# Side-chain edits in a minibinder against a DUF7718 domain-containing protein

The starting design is a 93-residue helical minibinder, modelled lying across the strands of its target, a DUF7718 domain-containing protein.

Target sequence: MRITKERIWVHKNEVLDSIEVLEGNKIQFFSYTYKVLSEGSWVPLVRFDNWEIGPHFDKYDENGSLLEQKPCPKKSLKQVAGLVKEFRKNLLTMDISAL

Starting binder sequence: NLSPEEIEETIRAIYEAIEAGDKAEFRRLLRKLSNEPDDVIRRVPKFLTARIPDRERLAKAFVRLGDMFFDNESKFEILSEVNEEYDEELKAQ

Predicted starting complex, target first:
């Protein structure tokens, strides 16, 4: 297997961080995490991954507590980046699993 | 700073948290090691490769480690190196 990472800047002090595990040329597992810079630390707020229960979104409060976890259709890194860029101000309050 | 005994206990507990599916405990324990030298950090994925025979389960654990090490290039490189060594060991079988 091969492990790769990439950081995509969504806005000033806002990133989408990607971890992908590839088997051959196929992405077998992934984690795409939207983070904001707060007091010198990157704080994860929304994560899209396919661990344990298949594709789903997780939302976290500022203290790292899980607020919401909902299944959703699988999305590529490009799709998630597009959604985060378009809806960044509303991600915590909207039903991102419907997008 | 952790004693050698505390380090060993923490690494074993990380493995046990992964086996139990306890994400919160896994994150807490890994953060407990965050200030340890690179040779201690390397023992975490090494311990996992020795204990988790299923490749998919090991890959899931490594994604979680990658997530935790994302902002630390030396720790992320350690994870990549351990993964490459493991893949080479599998080819030799």
């Amino acid at each position: 297997m091969r492990i790769t990472k990439e950081r995509i800047w969504v806005h000033k002090n806002e990133v989408l961080d990607s971890i992908e595990v590839l088997e051959g040329n196929k992405i077998q597992f992934f984690s795409y995490t939207y983070k904001v810079l707060s007091e010198g630390s990157w704080v994860p707020l929304v994560r899209f991954d396919n661990w344990e229960i298949g594709p789903h979104f997780d939302k976290y409060d500022e203290n790292g507590s899980l607020l919401e976890q909902k299944p959703c259709p699988k999305k590529s890194l490009k799709q998630v980046a597009g959604l985060v860029k378009e809806f960044r101000k509303n991600l915590l309050t909207m039903d991102i699993s419907a997008l | 700073n952790l004693s050698p005994e505390e380090i060993e206990e923490t690494i074993r507990a990380i493995y046990e948290a992964i086996e139990a599916g306890d994400k919160a405990e896994f994150r807490r324990l890994l953060r407990k090691l965050s200030n340890e030298p690179d040779d201690v950090i390397r023992r975490v994925p090494k311990f996992l490769t020795a204990r988790i025979p299923d490749r998919e389960r090991l890959a899931k654990a490594f994604v979680r480690l990658g997530d935790m090490f994302f902002d630390n290039e030396s720790k992320f490189e350690i994870l990549s190196e351990v993964n490459e060594e493991y893949d080479e060991e599998l080819k030799a079988q």

Binder helices 4 and 5 supply most of the interface. Val63, Phe70 and Phe76 cover a hydrophobic surface that includes the target's Ile3, Ile19, Val21 and Phe29. Around it, the binder's Arg55, Asp67, Asp71 and Glu73 form salt bridges with target Glu23, Arg47, Arg7 and Lys5, respectively.

Each candidate edits the working design, the best binder so far, and is compared with it. All structures and all effects on binding are computational estimates, not measurements.

## 1. Ser80Gln

Does Ser80Gln strengthen binding? Yes, predicted binding is much stronger.

On helix 5, serine hardly reaches target Ile3. The longer glutamine hydrogen-bonds to that residue's backbone, plausibly anchoring the helix to the strand. Elsewhere, binder Lys23 gains polar contacts with target Asp49 and His56. Gln80 is carried forward.

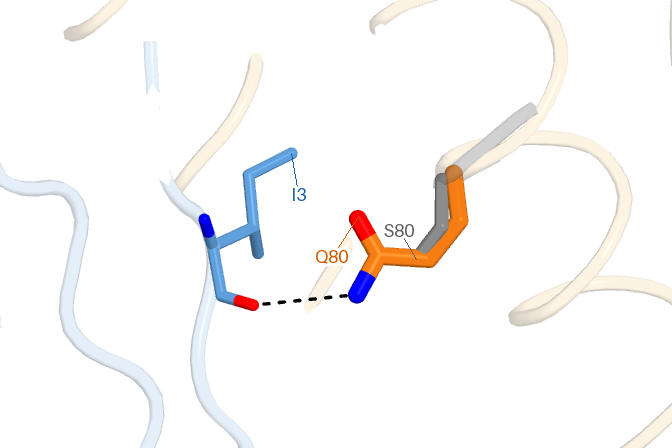
Ser80Gln beside target Ile3, with the old side chain gray, the new one orange and the target blue. In every panel, a dashed line is a polar contact in that particular model; only those that persist from model to model count as bonds in the text.

## 2. Arg64Lys and Leu79Ala

Do Arg64Lys and Leu79Ala weaken or strengthen binding? They weaken it greatly in the prediction.

On helix 4, Lys64 still rests against target Trp51 but lacks arginine's salt bridge to Asp49. On helix 5, Ala79 gives up most of leucine's contact with target Ile3. Lost hydrophobic packing may contribute, though the two effects cannot be separated.

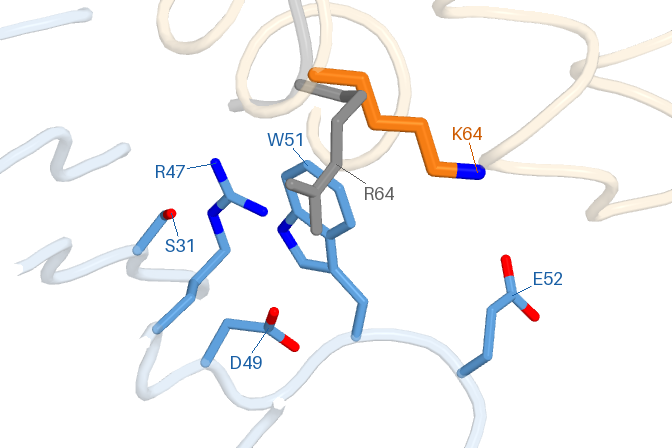
Arg64Lys near target Arg47, Asp49 and Trp51.

## 3. Asp67His and Phe70Asp

After Asp67His and Phe70Asp, how well does the binder bind? Much less well, the prediction says.

His67 touches target Arg47 without aspartate's salt bridge. Asp70 pairs with target Lys35, but gives up the ring's broad packing and brings negative charge near Asp17. Either helix 4 edit could be costly.

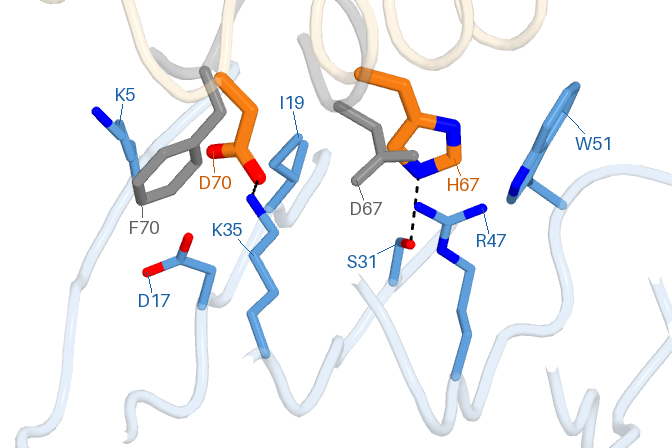
Phe70Asp and Asp67His among target Asp17, Ile19, Lys35 and Arg47.

## 4. Leu58Glu and Phe70Pro

Do Leu58Glu and Phe70Pro strengthen binding? No, computed binding gets far weaker.

This candidate has no reliable placement on the target, so its contacts are unknown. Glutamate puts a charge where leucine met target Met1, while proline removes the aromatic ring and may distort helix 4.

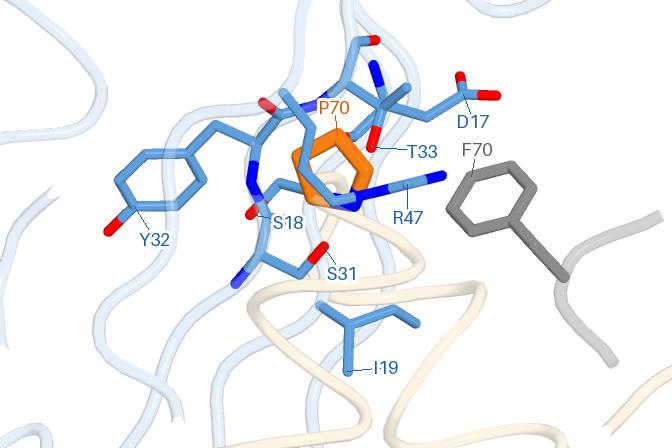
Phe70Pro laid onto the working design's pose, near target Asp17, Ser18 and Ile19.

## 5. Ala24His

Does Ala24His weaken or strengthen binding? It weakens predicted binding.

Neither residue at this helix 2 position keeps a steady contact with the target. Binder Lys60 loses its backbone hydrogen bond to target Trp51, but nothing at the edited site explains the result.

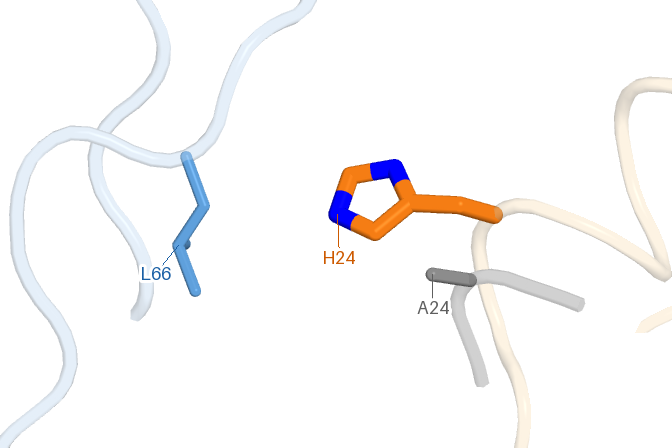
Ala24His with target Leu66.

## 6. Arg55Lys

After Arg55Lys, how well does the binder bind? It is expected to bind less well.

Arg55, on helix 4, forms a salt bridge with target Glu23, whereas lysine finds no lasting partner here. Its shorter reach may make the pairing less dependable despite the same charge.

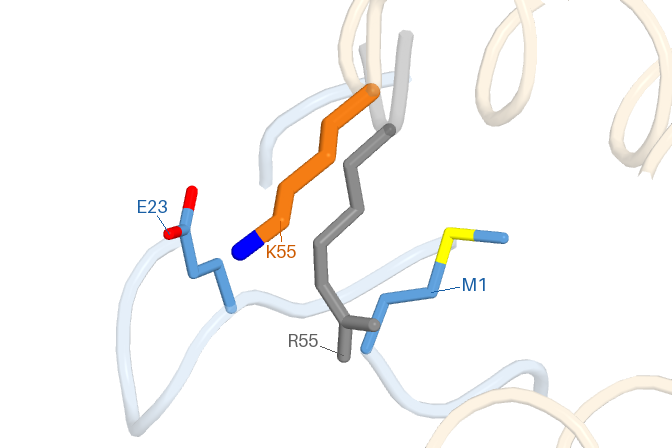
Arg55Lys near target Met1 and Glu23.

## 7. Arg55Lys and Phe62Tyr

Do Arg55Lys and Phe62Tyr strengthen binding? No, modelled binding falls sharply.

This time Lys55 does reach target Glu23. Tyr62, however, loses phenylalanine's packing against target Met1 and only grazes Ile3. The drop exceeds that for Arg55Lys alone, suggesting that the added hydroxyl suits this nonpolar patch poorly.

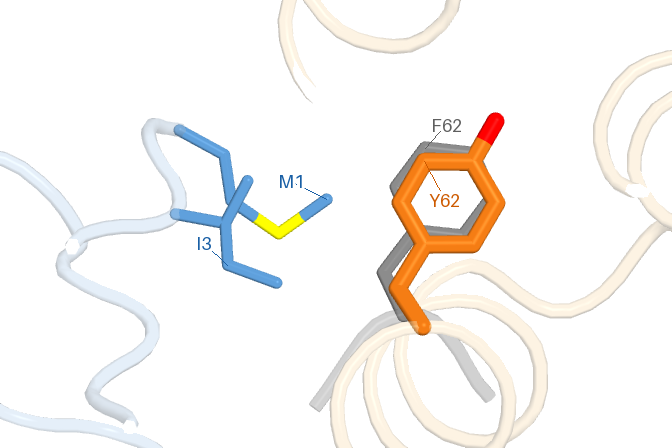
Phe62Tyr beside target Met1 and Ile3.

## 8. Lys60Arg and Phe70Tyr

Do Lys60Arg and Phe70Tyr weaken or strengthen binding? They weaken predicted binding by a wide margin.

Tyr70 adds hydrogen bonds to the backbone of target Glu6 and Ser18 but stops packing against Arg7. Arg60 lacks lysine's backbone hydrogen bond to target Trp51 and salt bridge to Glu52, and binder Lys23 loses contacts too. New hydrogen bonds need not repay losses elsewhere.

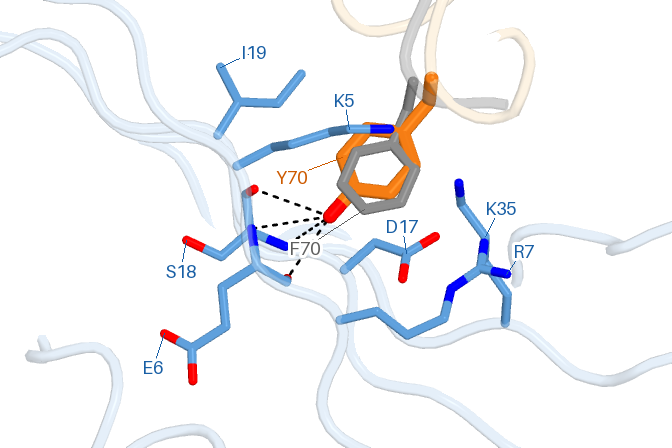
Phe70Tyr among target Glu6, Arg7, Ser18 and Ile19.

## 9. Lys60Arg and Asp87Glu

After Lys60Arg and Asp87Glu, how well does the binder bind? Better than before, by the prediction.

Arg60, on helix 4, keeps lysine's contacts with target Phe29, Trp51 and Glu52, and adds packing against Glu52. Glu87, on helix 5, preserves the hydrogen bond to the backbone of target Met1. Arginine's broader tip may help, but neither edit is tested alone. Both join the working design.

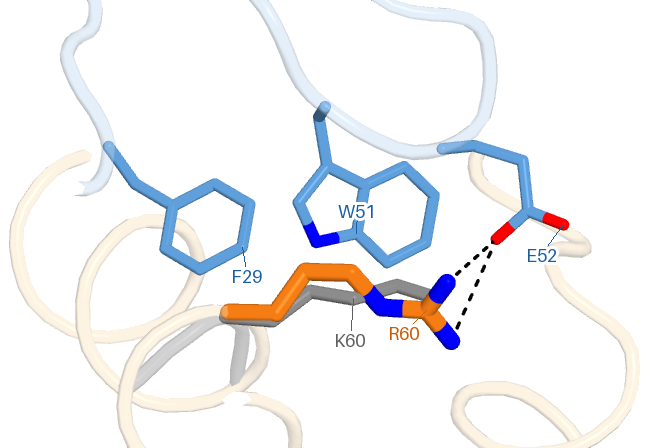
Lys60Arg beside target Phe29, Trp51 and Glu52.

## 10. Phe62Val and Gly66Tyr

Do Phe62Val and Gly66Tyr strengthen binding? No, computed binding gets weaker.

The pair moves bulk along helix 4. Tyr66 now lies against target Ile3 and Ile19, while binder Val62 and Phe76 lose hold of Ile3. The new ring may displace existing packing instead of adding to it.

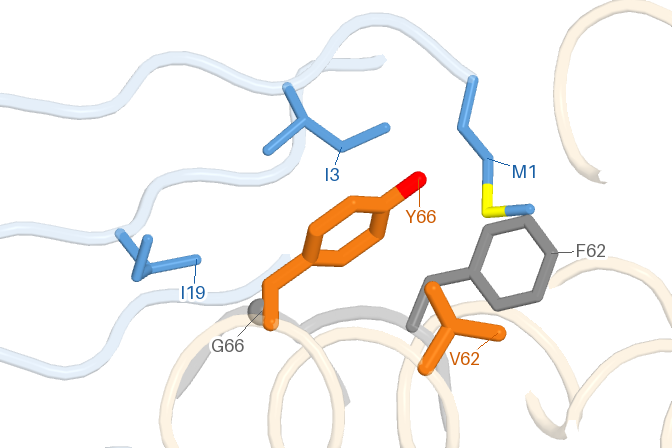
Phe62Val and Gly66Tyr with target Met1, Ile3 and Ile19.

## 11. Ala24His and Leu58Val

Do Ala24His and Leu58Val weaken or strengthen binding? They weaken it in the model.

His24 has no stable target partner, and the shorter Val58 only brushes target Met1. The binder also loses hydrogen bonds to target Trp51 and Ser31, so helix 4 may sit less snugly.

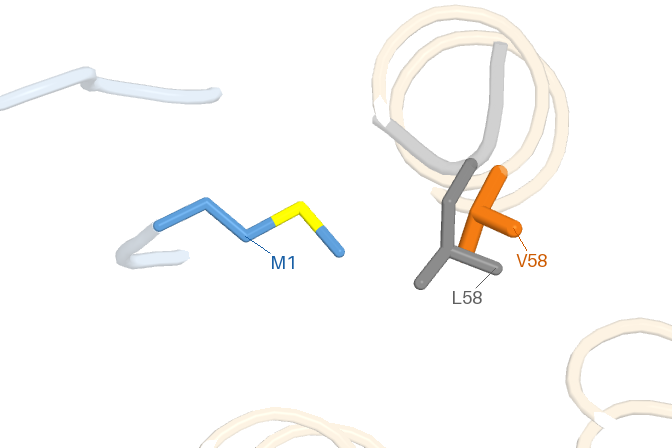
Leu58Val beside target Met1.

## 12. Leu58Tyr and Glu87Gln

After Leu58Tyr and Glu87Gln, how well does the binder bind? It is predicted to bind far less well.

Both new residues touch target Met1, but Gln87 lacks glutamate's hydrogen bond to its backbone. An acid may suit this end of the target chain better, or tyrosine may be too bulky.

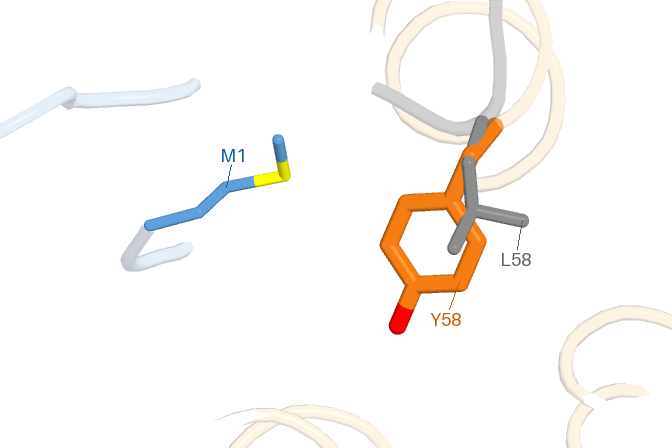
Leu58Tyr beside target Met1.

## 13. Ala24His

Does Ala24His strengthen binding now that Arg60 and Glu87 are present? No, predicted binding stays about the same.

Again, neither alanine nor histidine engages the target steadily, and the working design keeps Ala24. The contacts do not explain why the same edit was costly in candidate 5.

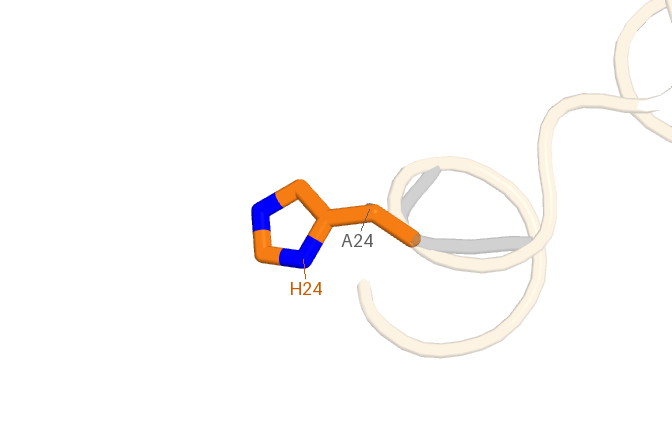
Ala24His, with no target residue close enough to draw.

## 14. Arg60Asn and Asp67Glu

Do Arg60Asn and Asp67Glu weaken or strengthen binding? They weaken computed binding.

Asn60 still touches target Phe29 and Trp51, but loses the Trp51 hydrogen bond and the Glu52 salt bridge. Glu67 stays paired with target Arg47, yet its extra length brings it near the negative Asp49. Both edits plausibly worsen the charge match.

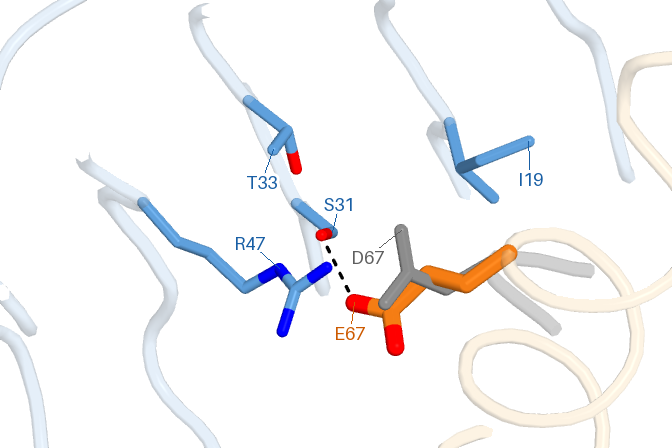
Asp67Glu near target Ser31, Thr33 and Arg47.

## 15. Phe70Lys and Glu73Asp

After Phe70Lys and Glu73Asp, how well does the binder bind? Much less well in the model.

Asp73, on helix 5, keeps the salt bridge to target Lys5. Lys70 retains its backbone hydrogen bond, but packs only against target Ile19 and approaches the positive Lys35. Losing the ring looks the likelier cause, though it is not isolated.

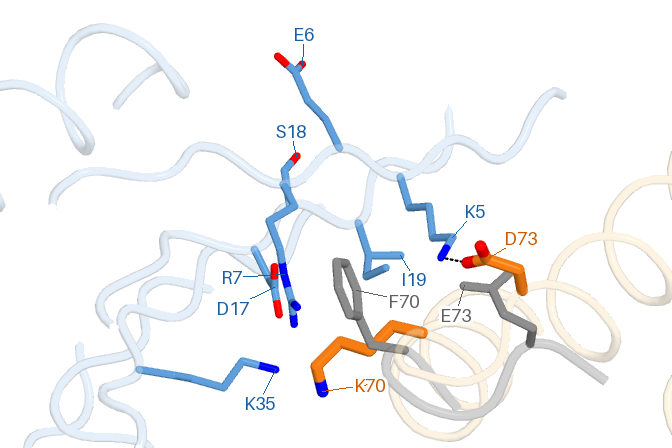
Phe70Lys and Glu73Asp among target Lys5, Ile19 and Lys35.

## 16. Leu58Val and Arg64Ile

Do Leu58Val and Arg64Ile strengthen binding? Yes, they strengthen predicted binding.

Val58 maintains contact with target Met1 here. Ile64 lies against target Trp51, giving up arginine's salt bridge to Asp49 but also removing a positive charge near Arg47. A nonpolar side chain may suit this spot better than arginine or lysine, although the gain belongs to the pair. Both edits are carried forward.

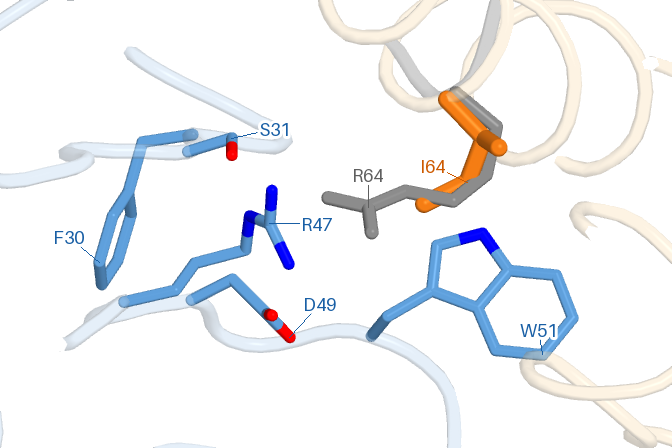
Arg64Ile near target Arg47, Asp49 and Trp51.

## 17. Lys23His and Asn83Trp

Do Lys23His and Asn83Trp weaken or strengthen binding? They are predicted to weaken it greatly.

From helix 2, Lys23 bridges target Asp49 and Asp58 and hydrogen-bonds to His56. The shorter, mostly neutral histidine keeps only the packing against target Trp51. Trp83 still bonds to the backbone of target Met1 but leaves Ile3. The lost salt bridges probably contribute.

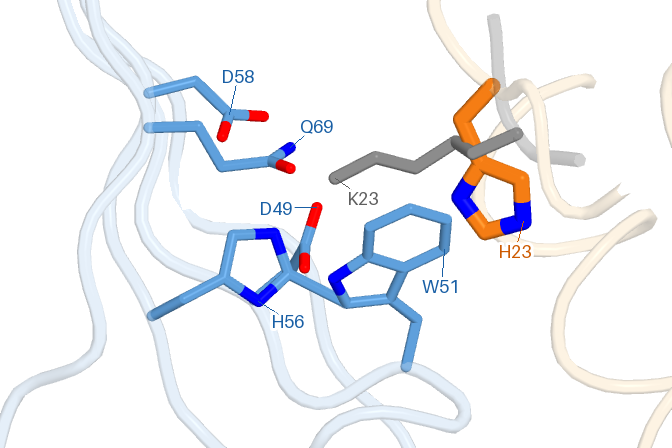
Lys23His among target Asp49, Trp51, His56 and Asp58.

## 18. Phe76Val and Glu87Arg

After Phe76Val and Glu87Arg, how well does the binder bind? It is expected to bind far less well.

The modelled complex is too uncertain to show contacts. Valine may underfill the space against target Ile3, Lys5 and Ile19, and arginine reverses the charge beside target Met1.

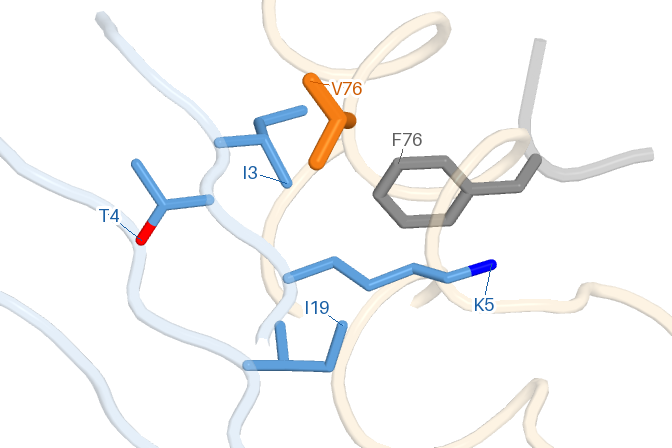
Phe76Val laid onto the working design's pose, near target Ile3, Lys5 and Ile19.

## 19. Arg55Tyr and Gln80Asn

Do Arg55Tyr and Gln80Asn strengthen binding? No, predicted binding gets much weaker.

Tyr55 loses arginine's contacts with target Met1 and Glu23. Asn80, one carbon shorter than glutamine, no longer hydrogen-bonds to the backbone of target Ile3. Both losses agree with the single edits at these positions.

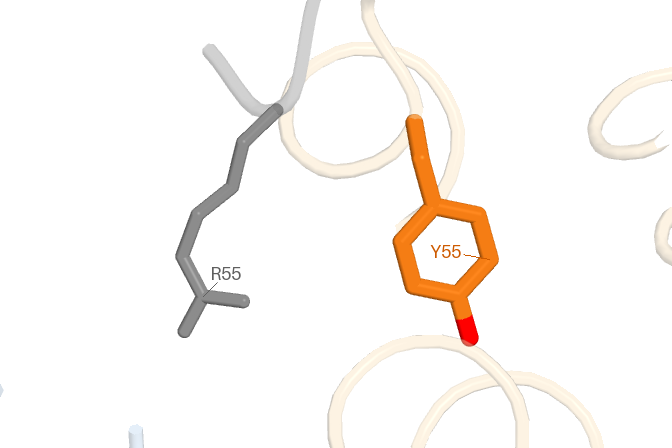
Arg55Tyr, with the old binder laid onto the new pose and no target residue close enough to draw.

## The resulting design and what the target favors

Candidate 16 is the best overall, carrying Leu58Val, Lys60Arg, Arg64Ile, Ser80Gln and Asp87Glu. Its predicted binding is far better than the starting design's, and its interface is modelled with confidence.

Final binder sequence: NLSPEEIEETIRAIYEAIEAGDKAEFRRLLRKLSNEPDDVIRRVPKFLTARIPDRERVARAFVILGDMFFDNESKFEILQEVNEEYEEELKAQ

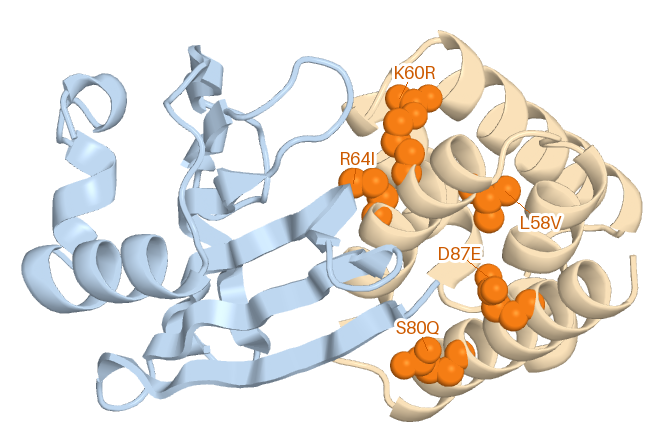
The final complex, with the target pale blue, the binder pale orange and side chains that differ from the start as orange spheres.

The predictions favor a nonpolar center, with binder Phe62, Phe70, Phe76 and Leu79 covering the target's Ile3 and Ile19 region. Beside them, Val58 meets target Met1, Val63 meets target Phe29, and Ile64 meets target Trp51.

Around that center, they favor polar side chains with suitable reach and charge. The clearest cases, each tested alone, are binder Gln80 at the backbone of target Ile3 and binder Arg55 at target Glu23. Paired edits also support the binder's Lys23 facing target Asp49 and Asp58, Arg60 facing target Glu52, Asp67 facing target Arg47, and an acid at position 87 beside target Met1.

They disfavor replacing the central phenylalanines, even with tyrosine, shortening the long polar anchors, and placing like charges near target Asp17, Lys35 or Asp49. Much of this advice rests on paired edits, so the share of each residue remains an inference.